# Designing a minibinder against a PTS EIIB type-3 domain-containing protein

The target is a PTS EIIB type-3 domain-containing protein from Erysipelotrichales.

Target sequence: MVDEFYLDVNLELFVQWLFGNKNKYDHNILCTLKSNEPYGKTITFNYYNISGSIVIWANGIIEEQIFDDEENLLFYLHYKLVSLAQGQKLFYDFYDSLTKHTKCPPLKIILCCSGGLSSSFFANKLAELISLKHLNYEIIPLGFYQLNSSYLDYDAIYLAPQISYLEPQAMNIVKNTVPVHCVTPSVYATYNYRGLLDMITNENISKTKENGTI

Starting binder sequence: REVEIKIVNDPDDGDDDDTLTFTVNVDDDEIVFRYDRNNDSVQVIGGNSKKSKKFLKEVEKLLDSYEKRAKKHGLPPKHLKHLRKILKRLLKKN

Backbone model:
């Protein structure tokens, strides 16, 4: 018979570790105790459109599961907890799967230049870098005359330095609802795609959108 | 008896989002099988074929026990229902 005293201690340590580690999770993960019964506990890890949960049964069975927004199973793990280290290692499999399968809304950025051709070239090179870095960004190239009020749901507009004087007009077109930024002249002139991407990331790090309207 | 059941929808296996890979371990015994949701088909891709049938029956019994316990406490995992249906098909494989 497995020593039930060590089982109870390991189960409690695992639960305490899951919540004590909460500040180290991606800040868009909503980690909550959904149910706390004598037979088991259920902790949910909701990440945009992805529903994760861990059920910790009193008999020592741990179940980890992840579903997408169509209720398709993305990840399932069933095991008996025998040590805290085991539980921690197997939690990171769940955590990696949770963050890998998210269909969170992309960060939506307009890169606006004087002409569509130059913005398209720059956007294509950024898209290559975005794909290599596995970033969830959507960068749409526009010539300035293509900018209109249909882009009100975008996160930011970046103007090439050559048209930075058009910033007030860009703000008016998007009804002051979309931030307008100007690309640093040296970043643009030297084709510093990484520098531009870092600028976009830093200026929009707190503007992560949740899936749909909250 | 140490039981581990892992189910993964791996998007890195090409463009097919409807394929699940199941890994089931009981002590040192393992079976790996793939379920294609689109054509409702199951293929064993790992493990020992003779031990796989006996092993699958043993896994089915364990899952029945867990499903009964979950129902008793109002927490029926729908993925275990699905896995059990798949296991029954594997056991009935011609």
């Amino acid at each position: 018979m497995v020593d039930e005293f060590y089982l109870d201690v390991n189960l409690e340590l695992f639960v305490q570790w899951l919540f004590g580690n909460k500040n180290k999770y991606d800040h868009n993960i909503l980690c909550t105790l959904k149910s706390n019964e004598p037979y088991g506990k259920t902790i949910t890890f909701n990440y945009y459109n992805i529903s994760g949960s861990i059920v910790i049964w009193a008999n020592g069975i741990i179940e980890e599961q992840i579903f997408d927004d169509e209720e398709n199973l993305l990840f399932y793990l069933h095991y008996k907890l025998v040590s805290l280290a085991q539980g921690q290692k197997l939690f990171y499999d769940f955590y990696d799967s949770l963050t890998k399968h998210t269909k969170c809304p992309p960060l939506k950025i307009i890169l606006c230049c004087s002409g569509g051709l130059s913005s398209s070239f720059f956007a294509n090179k950024l898209a290559e870098l975005i794909s290599l870095k596995h970033l969830n960004y959507e960068i749409i190239p526009l010539g300035f005359y293509q900018l209109n009020s249909s882009y009100l749901d975008y996160d930011a507009i970046y103007l090439a330095p050559q048209i930075s004087y058009l910033e007030p007009q860009a703000m008016n077109i998007v009804k002051n609802t979309v931030p307008v930024h100007c690309v640093t002249p040296s970043v643009y002139a030297t084709y510093n795609y990484r520098g531009l991407l870092d600028m976009i990331t830093n200026e929009n790090i707190s503007k992560t959108k949740e899936n749909g309207t909250i | 008896r140490e039981v581990e059941i892992k189910i993964v929808n791996d998007p890195d296996d090409g463009d097919d989002d409807d394929t699940l890979t199941f890994t089931v371990n009981v002590d040192d015994d393992e079976i790996v099988f793939r379920y294609d949701r689109n054509n409702d088909s199951v293929q064993v891709i790992g493990g020992n074929s003779k031990k796989s049938k006996k092993f699958l029956k043993e896994v089915e019994k364990l899952l029945d026990s867990y499903e009964k316990r979950a129902k008793k406490h109002g927490l029926p995992p729908k993925h275990l229902k699905h896995l059990r249906k798949i296991l029954k098909r594997l056991l009935k494989k011609n």

Every structure and binding outcome here is a prediction drawn from a modeled interface, not a measurement.

## Step 1: I7V and L75A

The first parent is the starting binder, which has no reliable docked position and so no contacts to assign. I7V shortens a side chain in its first strand, and L75A shortens one in a loop. With these replacements, binding would probably be compromised. The variant also lacks a dependable pose, so contacts offer no explanation.

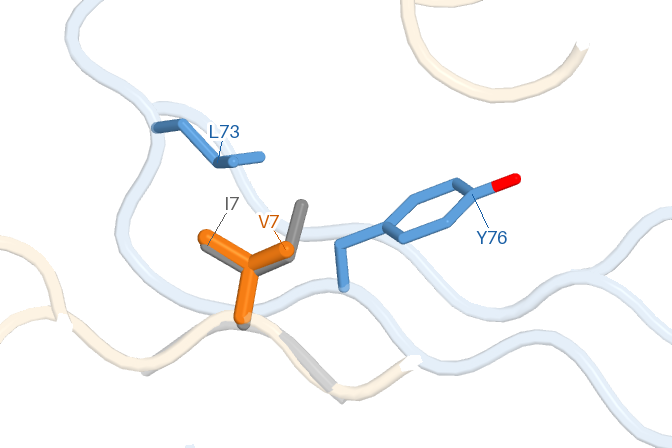
I7V near target L73 and Y76, with the old side chain gray, the new one orange and target residues blue. In every panel, a dashed line is a polar contact in that particular model; a bond that most other predictions lack is treated as absent in the text.

## Step 2: E4M and K6T

E4M and K6T remove charges from the first strand of the still unplaced parent. The predicted outcome is a decline in binding. The variant finds no convincing position either, and the effects of the replacements cannot be separated.

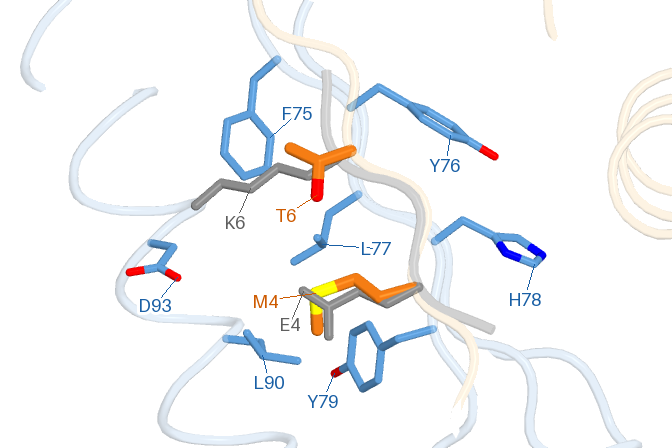
E4M and K6T with target F75 through Y79, L90 and D93.

## Step 3: E4D

E4D shortens the same strand glutamate, which has no known partner, while keeping its charge. Predicted affinity decreases relative to the parent. Docking remains uncertain, leaving the cause unknown.

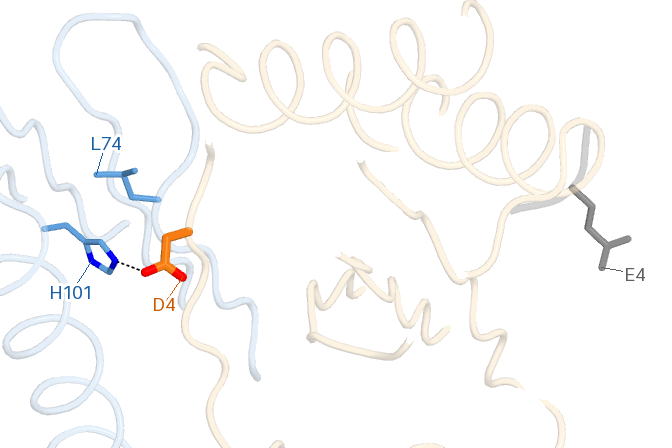
E4D near target L74 and H101, with the old binder laid onto the new pose.

## Step 4: Y66K

Y66K exchanges an aromatic ring in the first helix, also without assignable contacts, for a flexible, positive side chain. This replacement greatly boosts predicted binding, and the variant becomes the parent.

A defined pose now emerges. Binder K66 forms a salt bridge with target E63, and both hydrogen-bonds to and rests against target H78. A slender polar side chain probably suits this acid and histidine better than a bulky ring does.

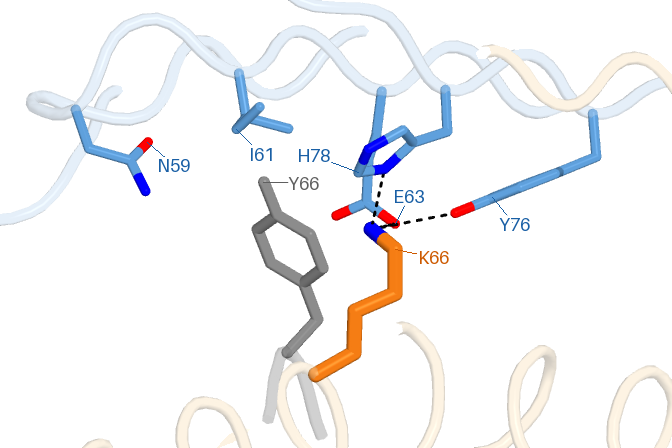
Y66K among target N59, I61, E63, Y76 and H78.

## Step 5: I7V and L75R

Binder I7 lies against target Y76 and shares a backbone hydrogen bond with it, while loop residue L75 touches target Y39 and W57. Compared with the parent, I7V with L75R is predicted to bind far more weakly.

The defined pose disappears. Valine may cover Y76 less well, but the new loop charge could also contribute.

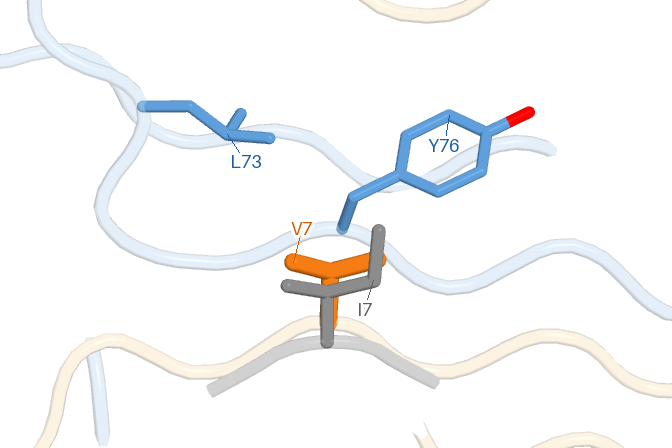
I7V beside target L73 and Y76.

## Step 6: H73N and K81R

Binder H73, in the first helix, rests on target Y39, while K81, in the second, has no lasting target contact. The likely effect of H73N with K81R is that binding gets much weaker.

The variant cannot be placed reliably. Losing ring-to-ring contact with Y39 is a plausible cost, although neither replacement is tested alone.

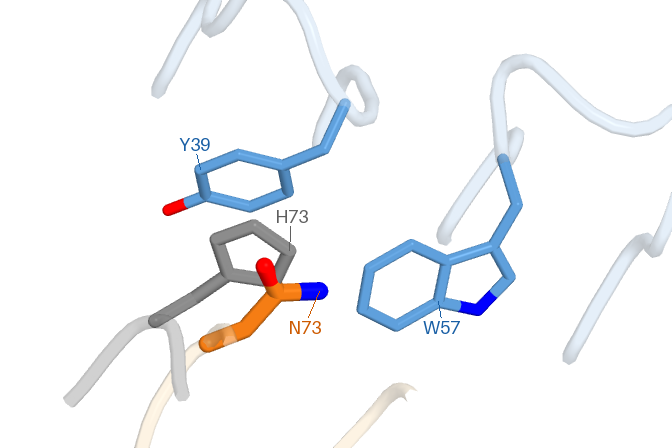
H73N beside target Y39 and W57.

## Step 7: K66Q, H73N and L75R

Binder K66 engages target E63 and H78, H73 touches target Y39, and L75 touches both Y39 and target W57. If K66Q, H73N and L75R were made together, binding would probably suffer.

The pose survives, so neither H73N nor L75R invariably destroys it. Q66 trades the salt bridge for a hydrogen bond to E63, and touches H78 without hydrogen-bonding to it. N73 and R75 both meet Y39 and W57, adding hydrogen bonds to Y39 (from the binder backbone) and target T42, respectively. Binder K78 leaves target E71. Evidently, new hydrogen bonds need not add up to a predicted gain.

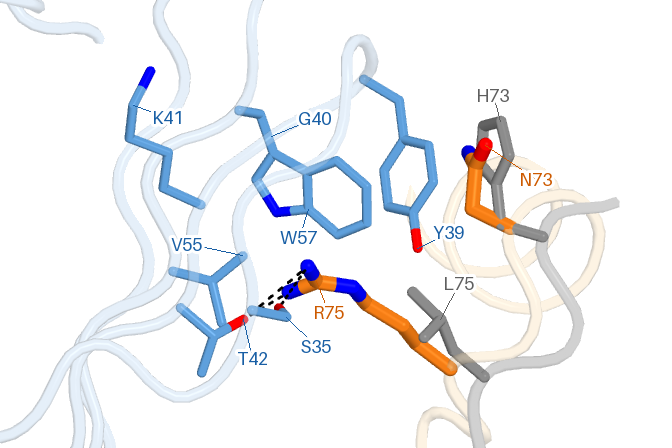
L75R and H73N near target Y39, T42, V55 and W57.

## Step 8: E4I and K66Q

Binder E4 lies against target Y79, and K66 holds its salt bridge to target E63. The replacements are E4I and K66Q. The predicted outcome is an improvement, giving a new parent.

I4 stays on Y79, while Q66 hydrogen-bonds to E63 and leans on target H78. Binder K6 and K78 lose touch with target F75 and E71, respectively. Isoleucine favors strands and may suit the tyrosine ring better than an acid does, though the gain belongs to the pair.

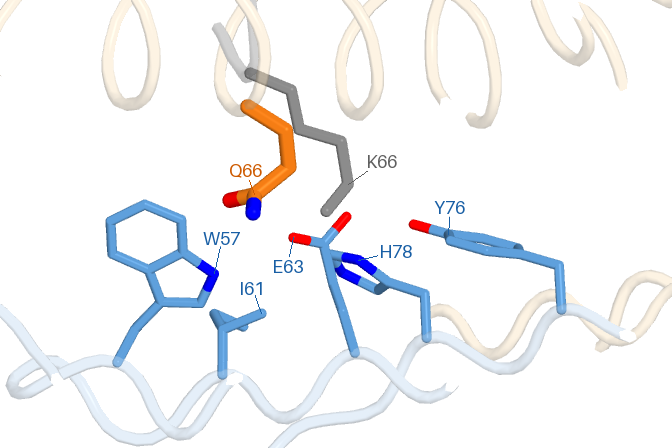
K66Q among target W57, I61, E63, Y76 and H78.

## Step 9: R69Y

R69Y places a ring in the first helix, where the arginine rests on target W57. Predicted affinity roughly matches that of the parent, which is retained.

Y69 reaches target N59 as well as W57. Several strand contacts appear, but others go, including the hydrogen bond from binder Q66 to target E63. Gains and losses may cancel.

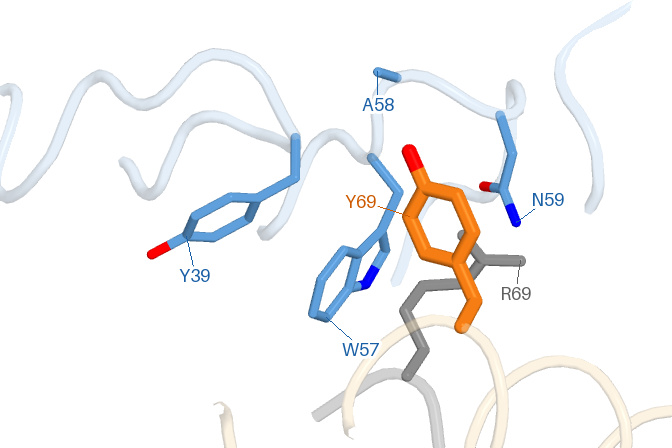
R69Y near target Y39, W57, A58 and N59.

## Step 10: H82R

Binder H82, in the second helix, nestles against target F67 and L73 and hydrogen-bonds to the backbone of target E71. H82R reduces predicted binding.

The arginine only grazes target E71, N72 and L73. A salt bridge appearing between binder D10 and target K100 does not rescue the variant. A compact ring probably fits this partly hydrophobic site better than a long, charged chain.

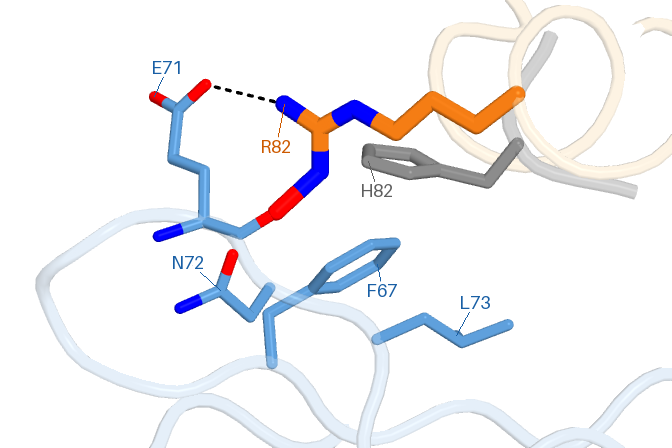
H82R near target F67, E71, N72 and L73.

## Step 11: L80F

L80F enlarges a second-helix residue that only brushes target E63 and Y76. Against the parent, predicted binding is about equivalent, and the leucine stays.

F80 merely skims E63. Despite a few added contacts elsewhere, this position seems too peripheral for extra bulk to help.

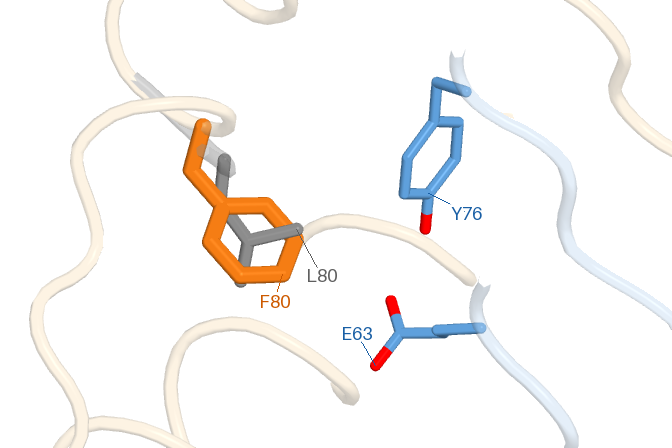
L80F near target E63 and Y76.

## Step 12: I5Q

I5Q makes a strand residue polar. The isoleucine sits against target Y76 and shares a backbone hydrogen bond with target H78. The likely effect is that binding gets far weaker.

No dependable pose remains. Glutamine can make the same backbone bond in principle, which suggests that the branched, hydrophobic side chain is what holds this strand in place.

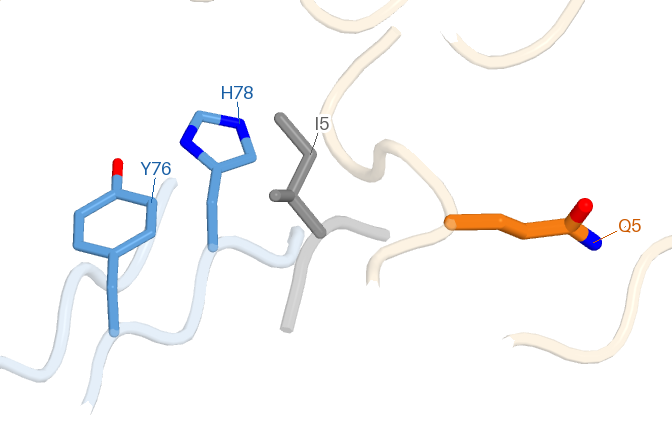
I5Q near target Y76 and H78, with the variant laid onto the earlier design's pose.

## Step 13: I4M, I7T and L80F

Binder I4 touches target Y79, I7 pairs with and covers target Y76, and L80 is peripheral. With I4M, I7T and L80F, binding would probably be severely compromised.

M4 leaves Y79 for target L77 and L90. T7 keeps its Y76 contacts but is more polar, and F80 still only skims target E63. Contacts with target E63, Q65 and H101 are lost elsewhere. Since L80F alone changes little, suspicion falls on the strand replacements.

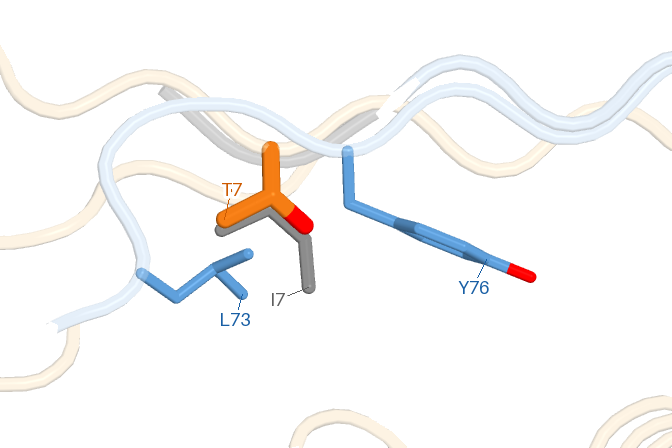
I7T beside target L73 and Y76.

## Step 14: I4V and V8F

In the strand, binder I4 rests on target Y79 and V8 on target F75. The replacements I4V and V8F shrink one and enlarge the other. The predicted outcome is a steep decline.

V4 still meets Y79, but F8 makes only glancing contact with target L74 and F75. The ring may fit poorly where valine sits well, although the smaller residue at position 4 could share the blame.

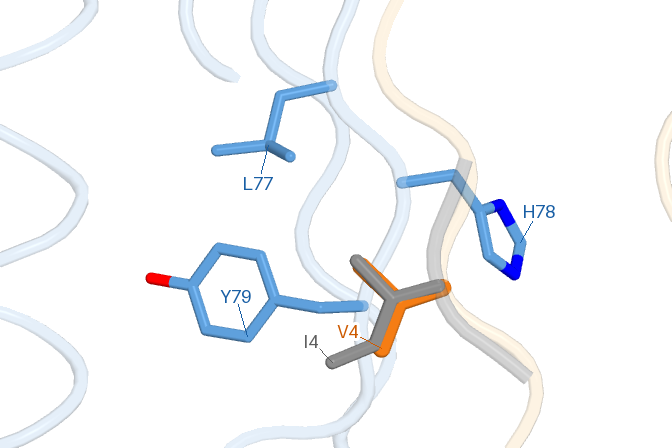
I4V near target L77, H78 and Y79.

## Step 15: L62E and R69F

In the first helix, binder L62 touches target H78 and R69 touches target W57. With L62E and R69F, predicted affinity increases, and this variant becomes the parent.

E62 adds a hydrogen bond to H78 while still lying against it, and F69 spans W57 and target N59. Binder Q66 reaches W57 but gives up its hydrogen bond to target E63. Tyrosine at 69 has the same partners without a gain in step 9, so the new H78 bond may matter, though neither replacement is isolated.

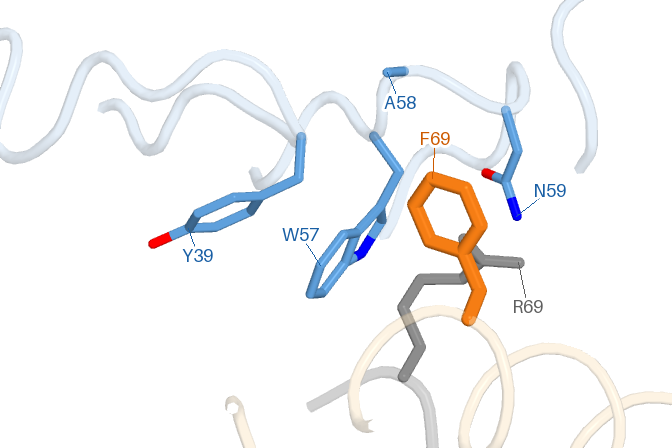
R69F near target Y39, W57, A58 and N59.

## Step 16: N9K, L75R and L83I

Binder N9 pairs with target L74 in the strand, and its backbone also hydrogen-bonds to target H101. Loop residue L75 touches target Y39, and second-helix L83 touches target Y76. Together, N9K, L75R and L83I boost predicted binding and are kept.

K9 preserves the L74 pairing but loses the H101 bond, and I83 stays on Y76. R75 lies against target W57 and hydrogen-bonds to target T42. Binder P11 and H82 regain target K100 and F67, respectively. Arginine can both cover a ring and donate hydrogen bonds, which may help, but L75R also appears in poorer variants, so its value may depend on the accompanying replacements.

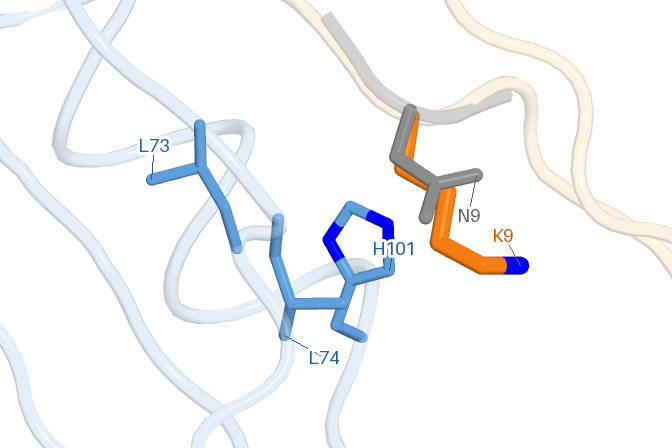
N9K near target L73, L74 and H101.

## What the predictions favor

The step 16 variant is the best overall, with a confidently modeled interface and far stronger predicted binding than the start. It carries E4I, N9K, L62E, Y66Q (by way of lysine), R69F, L75R and L83I.

Final binder sequence: REVIIKIVKDPDDGDDDDTLTFTVNVDDDEIVFRYDRNNDSVQVIGGNSKKSKKFLKEVEKELDSQEKFAKKHGRPPKHLKHIRKILKRLLKKN

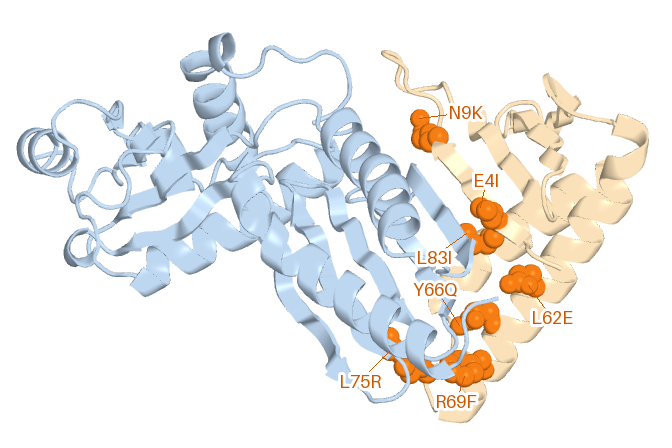
The whole final complex, with the target pale blue, the binder pale orange and side chains that differ from the start as orange spheres.

The predictions favor a binder strand whose positions 5, 7 and 9 pair through the backbone with target H78, Y76 and L74. Branched hydrophobic side chains support it: I4 on target Y79, I5 and I7 on Y76, and V8 on target F75. Binder K6 adds a salt bridge to target D93.

In the first helix, they favor polar side chains at 62 and 66 beside target H78, with Q66 finally hydrogen-bonding to target N59. Target W57 is covered by binder Q66, F69, A70 and loop residue R75, while binder H73 rests on target Y39. From the second helix, H79 hydrogen-bonds to target E63, H82 meets target F67, and I83 adds hydrophobic cover on Y76.

The clearest things to avoid are glutamine at binder position 5, tyrosine at 66 and arginine at 82. Smaller or polar residues at 7, a bulky ring at 8 and asparagine at 73 are also suspect, though they are tested only in combinations. Extra bulk at 80 brings no predicted benefit.